The target is a bacterial protein containing a Surface-adhesin protein E-like domain. The site spans a face of its strands, the helices beside them and the adjoining loops, and the binder is an antibody Fv.

Target sequence: MKKVLVSLILAFILNSGQQVFAVNWVHVGTSESGNVNYLDLDSVEHDGDYAYSWYKVIIKDPDNELKQNGADSIKAKLVFNCSNRTYKLIKSISYDSQGRVILEAEDTEGFESITPNTTPERIFNRICTNQENTS

Starting design: VH: EVQLVESGGGLVQPKGSLKLSCAASGFVFYIYKMNWVRQAPGKGLEWVARIDYFLVEYVTYYADSVKDRFTISRDDSQSMLYLQMNNLKTEDTAMYYCVRGRFHYWGQGTSVTVSS VL: DIQMTQSPASLSASVGETVTITCRASGNINNKLAWFQQKQGKSPQLLVYNANNLADGVPSRFSGSGSGTQYSLKINSLQPEDFGSYYCQHSDTSTVTFGGGTKLEIK

In silico complex, binder last:
Amino acid sequence: MKKVLVSLILAFILNSGQQVFAVNWVHVGTSESGNVNYLDLDSVEHDGDYAYSWYKVIIKDPDNELKQNGADSIKAKLVFNCSNRTYKLIKSISYDSQGRVILEAEDTEGFESITPNTTPERIFNRICTNQENTS
Amino acid sequence: EVQLVESGGGLVQPKGSLKLSCAASGFVFYIYKMNWVRQAPGKGLEWVARIDYFLVEYVTYYADSVKDRFTISRDDSQSMLYLQMNNLKTEDTAMYYCVRGRFHYWGQGTSVTVSS
Amino acid sequence: DIQMTQSPASLSASVGETVTITCRASGNINNKLAWFQQKQGKSPQLLVYNANNLADGVPSRFSGSGSGTQYSLKINSLQPEDFGSYYCQHSDTSTVTFGGGTKLEIK
């Protein structure tokens, strides 16, 4: 009786108590300074004209000031207005080499225009105008 | 509270050099684009330079009037914006403002006088 | 390159009047236009962004309008604190351009 109840509770906790963070980080580029860029395609959500996604950069440039102060990676949540080609950084989280959060920030300014040939434009084209993904 | 505090202004002779600084506080600096804007005495506003910073990628832009003489830079670990001004001219005499991203927040300015 | 032509260069008005300041772009700027107020001896302050959005804390007597190449700032029922200089600004990808300014003086 007691052992069976403990086993059921433990099995339920193991199955539901820890979120699986198996996120589909797709490589989308490496900068000239060696920083590696990923997009989480599984995080993409649409709400009317808006598209949301998570983005990550791994800081490989040894001369980067954030890297020298212990940051190893940055994750950012973006929102795009697909109808007028604008975007906003909602949230940025920096992490050390052990995966601990160093700093979090939220952008309090409004949407801005997407500059051609930049990382925001590449993400926009992938999530707002993605003709390769049919439902 | 967002604060932007400029320093490094002063009197300098033509062809001289000067480096302006802007100390930022009250926000996470590295997520914001930064600008310098200047205003000559009794004149209008003139944009000088911008440094765009998207998750460790830098792009800089300059007004034609300062291109190749001025250099905008930043130190995201210290929340500092800089303007290196070389080969200064009398027409560079102005109040110089540090301005965050979308121009919602301005510093109080630092005065630069280029005079013989 | 986009040029911004702001008019009038100066304007005299009385408290309680309604005034309009205009800004013309040399090409279509797609509502990427802001308005700033600068009181004497002070830093500029944002009034309006994206042509018609009021910045936080700006009184509702201020309004922006326009599209394409023609934009306006309207100030209803002028107050004593509204006198000063006003600038339009276009900001796009690689450049930022201010209009020449409008000095609004009490009559």
């Amino acid at each position: 009786m007691k052992k069976v109840l403990v086993s059921l509770i433990l099995a339920f906790i193991l199955n539901s108590g820890q979120q699986v963070f198996a996120v589909n980080w797709v490589h989308v580029g490496t900068s000239e300074s060696g920083n590696v860029n990923y997009l989480d395609l599984d995080s993409v959500e649409h709400d009317g004209d808006y598209a949301y996604s998570w983005y990550k950069v791994i800081i490989k440039d040894p001369d980067n000031e954030l890297k020298q102060n212990g940051a190893d990676s940055i994750k950012a949540k973006l929102v795009f207005n697909c109808s007028n080609r604008t975007y906003k950084l909602i949230k940025s989280i920096s992490y050390d080499s052990q995966g601990r959060v160093i700093l979090e920030a939220e952008d309090t300014e409004g949407f801005e225009s997407i500059t051609p040939n930049t990382t925001p434009e590449r993400i926009f084209n992938r999530i707002c105008t993605n003709q390769e993904n049919t439902s | 509270e967002v604060q932007l505090v400029e320093s490094g202004g002063g009197l300098v002779q033509p062809k001289g050099s000067l480096k302006l600084s802007c100390a930022a506080s009250g926000f996470v600096f590295y997520i914001y684009k930064m600008n310098w804007v200047r205003q000559a005495p009794g004149k209008g506003l003139e944009w000088v330079a911008r440094i765009d910073y998207f998750l460790v990628e830098y792009v800089t832009y300059y007004a034609d009037s300062v291109k190749d003489r001025f250099t905008i830079s930043r130190d995201d670990s210290q929340s500092m914006l800089y303007l290196q001004m070389n080969n200064l001219k009398t027409e560079d005499t102005a109040m110089y403002y540090c301005v965050r991203g979308r121009f919602h927040y301005w510093g109080q300015g630092t005065s630069v006088t280029v005079s013989s | 390159d986009i040029q911004m032509t702001q008019s009038p260069a100066s304007l005299s008005a009385s408290v309680g009047e309604t005034v309009t300041i205009t800004c013309r772009a040399s090409g279509n700027i797609n509502n990427k236009l802001a308005w700033f107020q600068q009181k004497q001896g002070k830093s500029p302050q944002l009034l309006v962004y994206n042509a018609n959005n009021l910045a936080d804390g700006v009184p509702s007597r201020f309004s922006g309008s326009g599209s394409g190449t023609q934009y306006s700032l309207k100030i209803n029922s002028l107050q004593p604190e509204d006198f000063g200089s006003y600038y339009c600004q276009h900001s796009d990808t690689s450049t930022v351009t201010f209009g020449g300014g409008t000095k609004l003086e009490i009559k």

Every structure and outcome here comes from computation, not experiment. Binder residues are marked HC (heavy chain) or LC (light chain), unmarked residues are the target's, and numbering is sequential along each chain.

Q: In the starting design, HC Tyr30 rests against Leu66 and Ile74 and hydrogen-bonds to Ser92, while HC Arg102 holds the loop from Glu109 to Glu112. What do HC Tyr30Phe and HC Arg102Asn do?

A: They bring a large predicted loss, so the starting design remains the current lead. The binder cannot be placed reliably; lost hydrogen bonds at either position may be responsible.

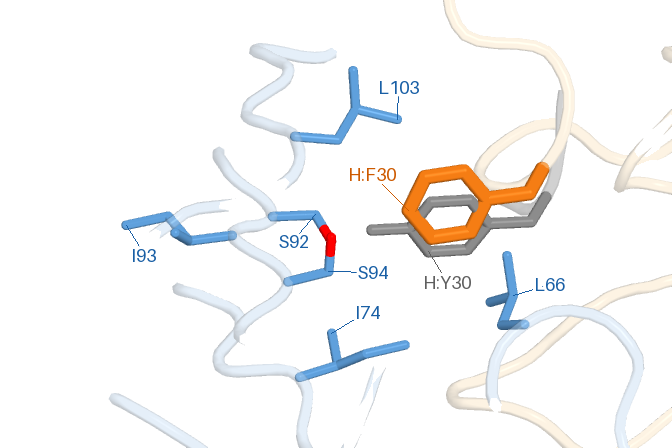
HC Tyr30Phe near Leu66, Ile74 and Ser92, with the old side chain gray, the new one orange and target residues blue. The close-ups each come from a single predicted structure, whose polar contacts are dashed; some don't hold up in repeat predictions, and the text doesn't count them.

Q: In CDR-H2, HC Leu55 touches Tyr55 and Ala76, and HC Val56 touches Asn35, Val57 and Ile59. How do HC Leu55Phe and HC Val56Ser fare?

A: The design ranks higher and becomes the current lead. HC Phe55 adds Leu89 to its partners, and the backbone of HC Ser56 hydrogen-bonds to Asn35. The larger ring probably covers this hydrophobic face better, though either mutation could contribute.

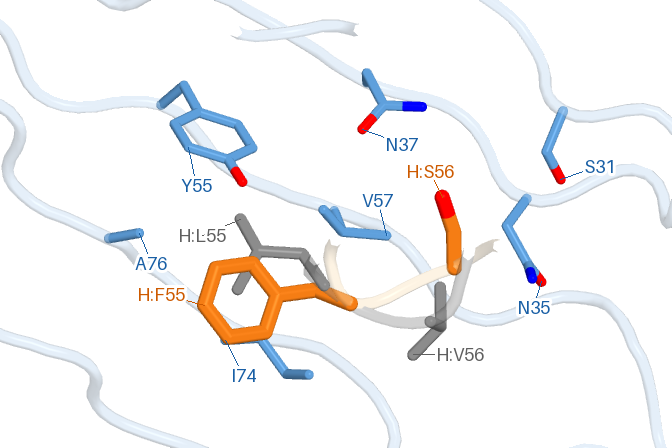
HC Leu55Phe and HC Val56Ser near Asn35, Tyr55 and Ala76.

Q: HC Tyr30 now meets Leu66, Ser92 and Leu103, and HC Ile31 lies on Leu89 and Ala105. What about HC Tyr30Gln with HC Ile31Val?

A: This pair ranks far lower and is dropped. No dependable pose emerges, but both mutations remove nonpolar surface, which may loosen CDR-H1.

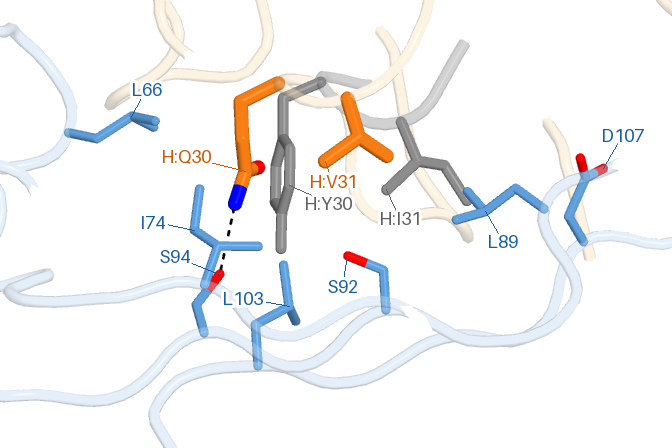
HC Tyr30Gln and HC Ile31Val near Leu66, Leu89 and Leu103.

Q: HC Phe55 covers Tyr55, Ala76 and Leu89, and HC Ser56 contacts Asn35. What follows from HC Phe55Ser and HC Ser56Arg?

A: A large predicted loss follows. HC Arg56 hydrogen-bonds to Tyr87 and Thr115, but HC Ser55 only grazes the strands. The new polar contacts apparently cannot replace hydrophobic packing.

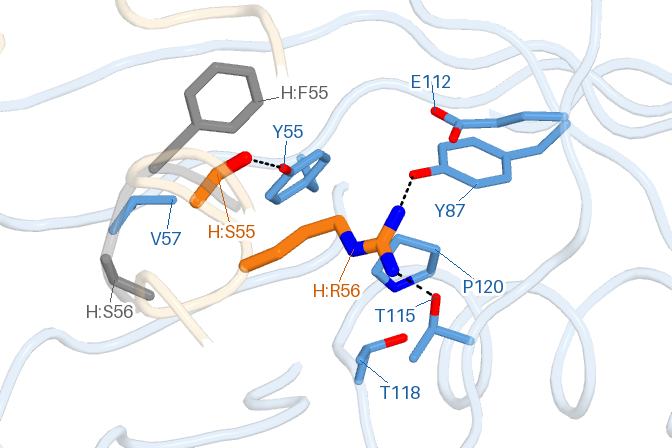
HC Phe55Ser and HC Ser56Arg near Tyr55, Tyr87 and Thr115.

Q: HC Ile31 touches Leu89 and Ala105, and HC Arg100 in CDR-H3 forms a salt bridge with Glu109. Where do HC Ile31Val and HC Arg100Pro rank?

A: Far lower than the current lead. HC Val31 keeps only Leu89, HC Pro100 has no lasting contact, and HC Arg102 loses its backbone hydrogen bond to Glu109. Proline removes a charge and may also distort the loop.

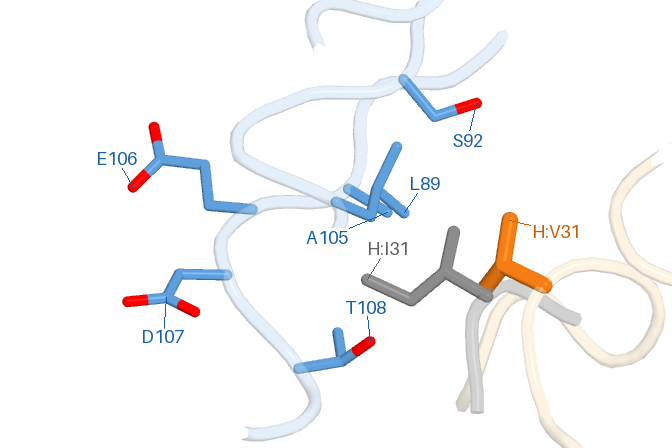
HC Ile31Val near Leu89 and Ala105.

Q: HC Ile31 has those same partners, HC Asp52 brushes Thr115, and HC Tyr58 hydrogen-bonds to Glu65. What happens with HC Ile31Val, HC Asp52Val and HC Tyr58His?

A: The trio is computed to be strongly unfavorable. HC Val31 keeps both partners this time, while HC Val52 and HC His58 make no stable contact, so suspicion leans toward the CDR-H2 mutations.

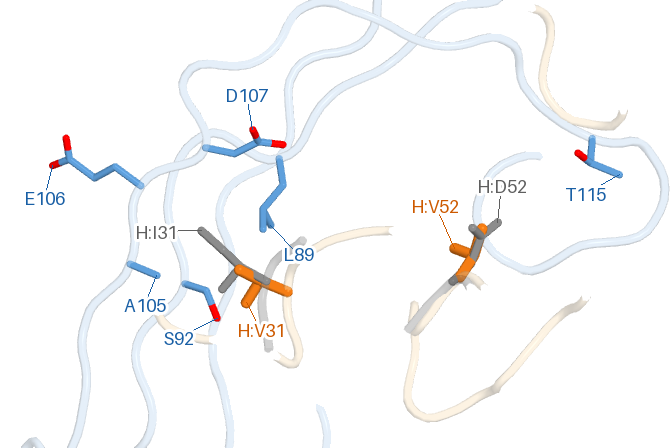
HC Ile31Val and HC Asp52Val near Leu89, Ala105 and Thr115.

Q: In CDR-L3, LC Ser91 and LC Asp92 both skim Ser113. What comes of LC Ser91Leu and LC Asp92Ser?

A: The ranking is essentially unchanged, and the current lead stays. Neither new residue engages the target, suggesting that these positions are peripheral.

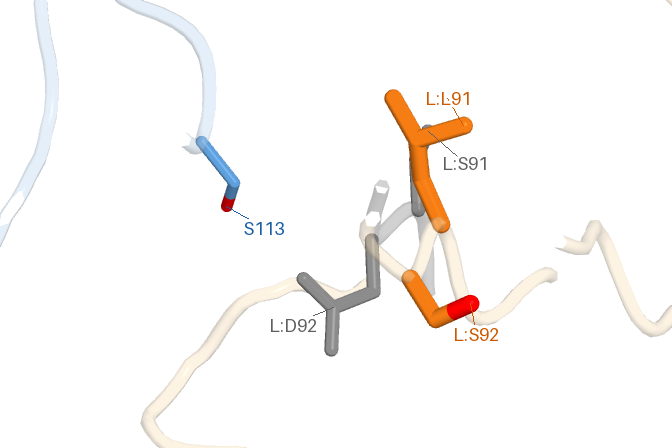
LC Ser91Leu and LC Asp92Ser near Ser113.

Q: HC Tyr30 contacts Leu66, Ser92 and Leu103, while HC Phe54 lies against Thr115, Thr118 and Pro120. How about HC Tyr30Ser and HC Phe54Leu?

A: The predicted loss is large. HC Ser30 scarcely reaches Leu66 and Ile74, and HC Leu54 only brushes Asn35, Val57 and Ile74. Losing two rings probably leaves the interface underfilled.

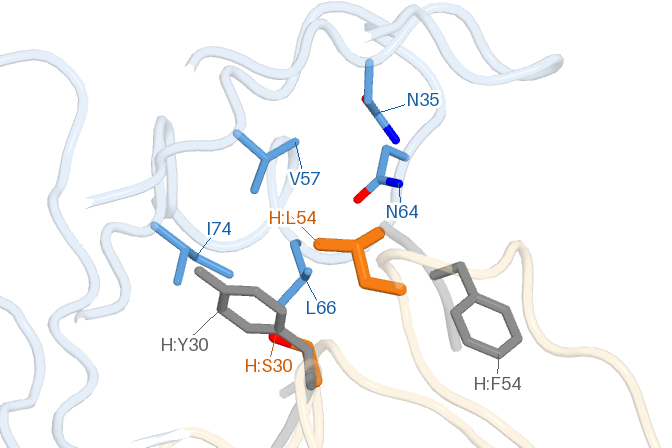
HC Tyr30Ser and HC Phe54Leu near Val57, Leu66 and Ile74, with the old binder laid onto the new pose.

Q: HC Tyr53 touches Leu66, while HC Phe54 and LC Thr93 lie around Thr115. What do HC Tyr53His, HC Phe54Tyr and LC Thr93Val bring?

A: A predicted gain, and all three carry forward. HC His53 hydrogen-bonds to Tyr87 and Glu112, HC Tyr54 settles on Val57, Leu66 and Ile74, and HC Glu57 gains a salt bridge with Arg122. LC Val93 makes only glancing contact, so a better-seated CDR-H2 is the likelier cause.

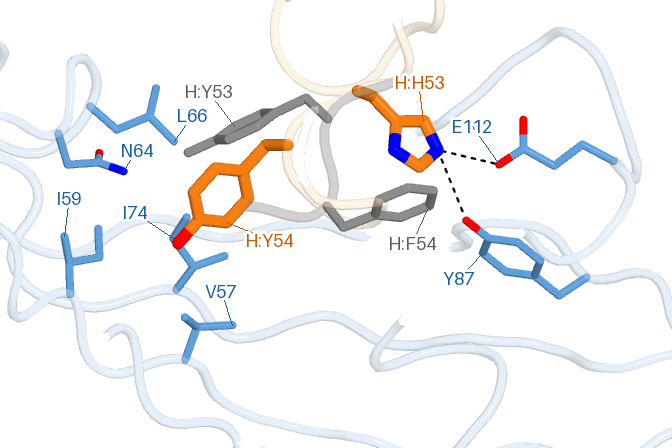
HC Tyr53His and HC Phe54Tyr near Val57, Ile74, Tyr87 and Glu112.

Q: HC Ser56 now grazes Tyr87, Thr115 and Thr118, and HC Arg100 bonds to Thr108 and Glu109. How do HC Ser56Asn and HC Arg100Tyr compare?

A: They rank lower. HC Asn56 hydrogen-bonds to Tyr87 and Glu112, but HC His53 loses its bond to Tyr87, and HC Tyr100 hardly reaches Glu109. The missing salt bridge plausibly outweighs the additions.

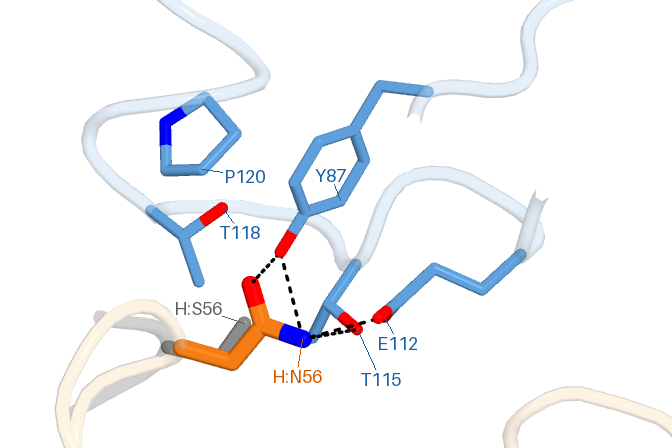
HC Ser56Asn near Tyr87 and Glu112.

Q: HC Tyr54 sits on Val57, Leu66 and Ile74, and HC Phe55 on Tyr55, Ile74, Ala76 and Leu89. What is the effect of HC Tyr54Ala with HC Phe55Leu?

A: It is computed to be unfavorable. HC Leu55 retains all four partners, whereas HC Ala54 merely skims Leu66, pointing to the lost tyrosine ring as the likelier cost.

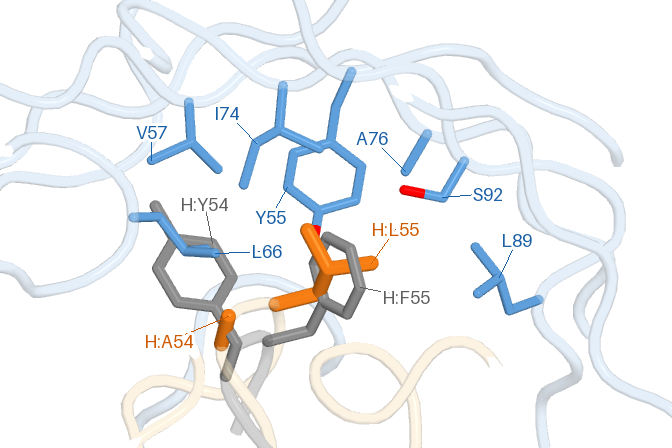
HC Tyr54Ala and HC Phe55Leu near Tyr55, Leu66 and Ile74.

Q: HC Val28 touches Ala105, and HC Gly101 just reaches Glu109. What about HC Val28Arg and HC Gly101Arg?

A: This design ranks higher and takes over as the current lead. HC Arg101 forms salt bridges with Asp107, Glu109 and Glu112, while HC Arg28 keeps Ala105 and hydrogen-bonds to the Glu104 backbone. Added positive charge likely suits this acidic stretch.

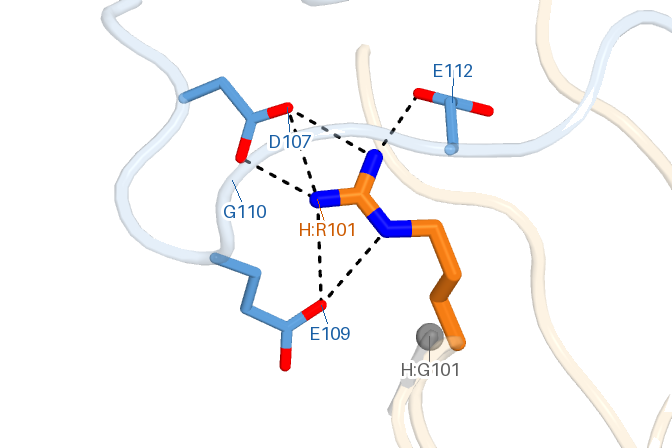
HC Gly101Arg near Asp107, Glu109 and Glu112.

Q: HC Tyr54 now contacts Tyr55, Val57, Ile74 and Ser92, and HC Arg100 still pairs with Glu109. Where do HC Tyr54Thr and HC Arg100Tyr land?

A: They rank far lower. Without a trustworthy pose, we can only infer that removing the ring, the charge or both is costly.

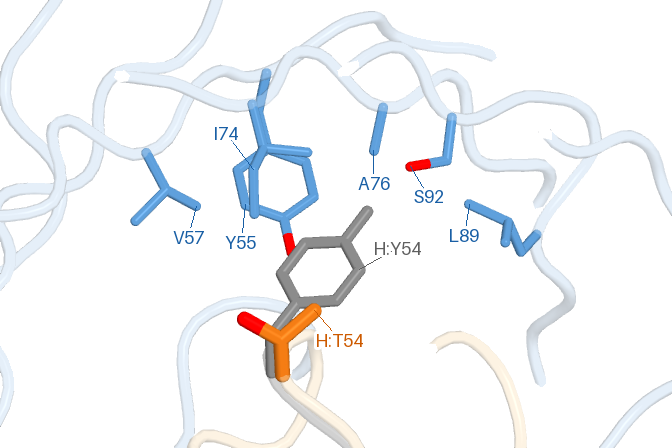
HC Tyr54Thr near Tyr55, Val57, Ile74 and Ser92.

Q: HC Tyr30 bonds to Ser92 amid Leu66, Leu103 and Ala105, and HC Tyr32 contacts Thr108 and Glu109. What do HC Tyr30Lys and HC Tyr32Arg do?

A: They produce a large predicted loss. The pose is too uncertain to explain it, though lysine may be poorly suited to those nonpolar neighbors.

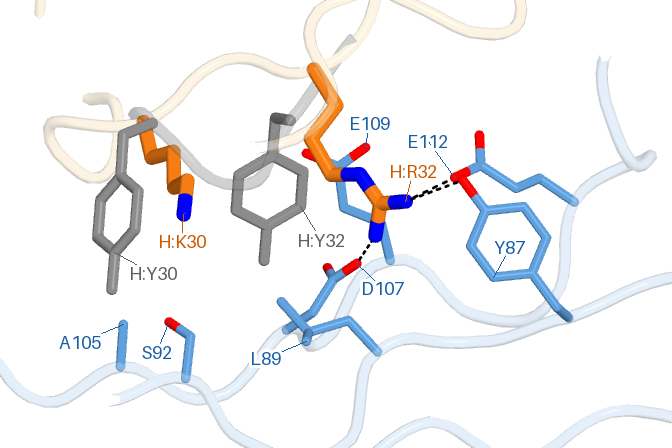
HC Tyr30Lys and HC Tyr32Arg near Ser92, Ala105 and Glu109.

Q: HC Phe29 has no lasting target contact, while HC Arg102 touches Glu109 and bonds to the Phe111 backbone. How do HC Phe29Leu and HC Arg102His fare?

A: The pair is computed to be favorable and is kept. HC His102 lies against Glu109 and Glu112 and hydrogen-bonds to the backbones of Gly110 and Phe111, although HC Tyr32 loses its bonds to Thr108. Histidine may fit this loop more snugly; HC Leu29 stays off the target but could act indirectly.

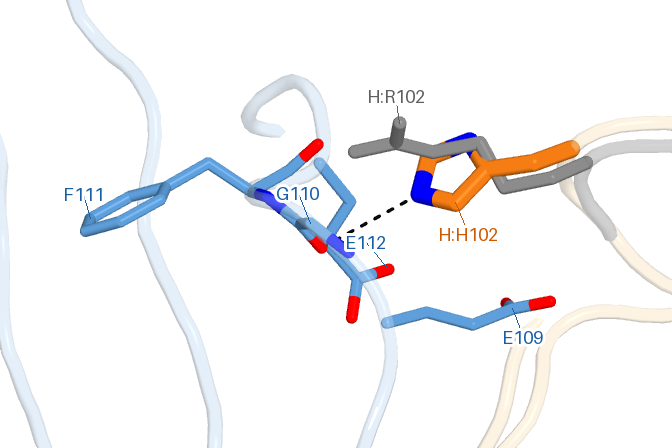
HC Arg102His near Glu109, Gly110, Phe111 and Glu112.

Q: HC Tyr54 lies on the strands, HC Phe55 sits among residues including Leu78, Phe80 and Ile123, and HC Ser56 bonds to Tyr87. What follows from HC Tyr54Asp, HC Phe55His and HC Ser56Trp?

A: The design ranks far lower. HC Asp54 disengages and HC His55 touches only Thr118. HC Trp56 takes over the tyrosine's partners, but that apparently cannot compensate for the vacated hydrophobic pocket.

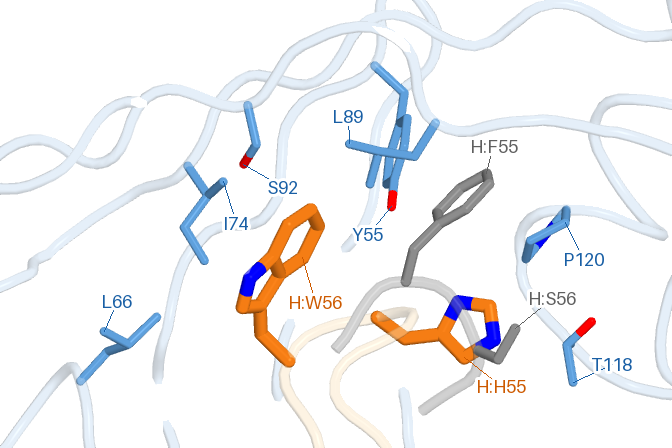
HC Phe55His and HC Ser56Trp near Tyr55, Ile74, Leu89 and Thr118.

The best design overall is the current lead, which ranks far higher than the start. It carries HC Val28Arg, HC Phe29Leu, HC Tyr53His, HC Phe54Tyr, HC Leu55Phe, HC Val56Ser, HC Gly101Arg, HC Arg102His and LC Thr93Val.

Final design: VH: EVQLVESGGGLVQPKGSLKLSCAASGFRLYIYKMNWVRQAPGKGLEWVARIDHYFSEYVTYYADSVKDRFTISRDDSQSMLYLQMNNLKTEDTAMYYCVRRHFHYWGQGTSVTVSS VL: DIQMTQSPASLSASVGETVTITCRASGNINNKLAWFQQKQGKSPQLLVYNANNLADGVPSRFSGSGSGTQYSLKINSLQPEDFGSYYCQHSDVSTVTFGGGTKLEIK

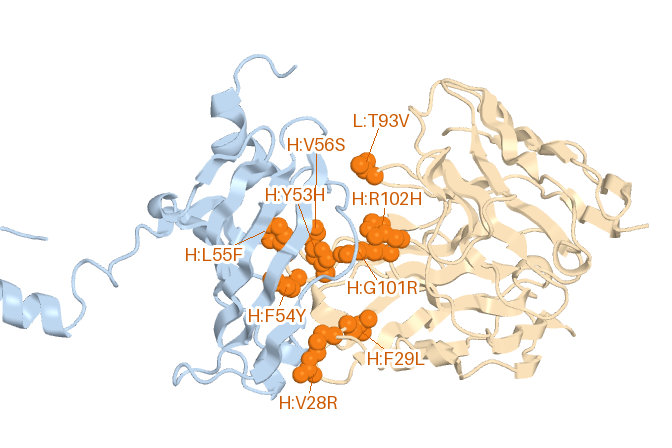
The whole final complex, with the target pale blue, the binder pale orange and side chains that differ from the start as orange spheres.

So what does this target want? Mutations always come in groups here, so individual roles remain inferences, but the predictions favor a heavy chain that sets aromatic rings against the nonpolar face. HC Tyr30 and HC Tyr54 combine packing with hydrogen bonds to Ser92, and HC Phe55 fills the pocket by Leu78, Phe80 and Ile123. Beside them, HC Arg28 and HC Ile31 cover Ala105, while the polar HC His53 and HC Ser56 bond to Tyr87.

At the acidic loop, the predictions favor arginines at HC positions 100 and 101, facing Asp107, Glu109 and Glu112, with HC His102 bonding to the backbone. They disfavor designs that replace HC Tyr30, put small or charged side chains at HC positions 54 and 55, or give up HC Arg100.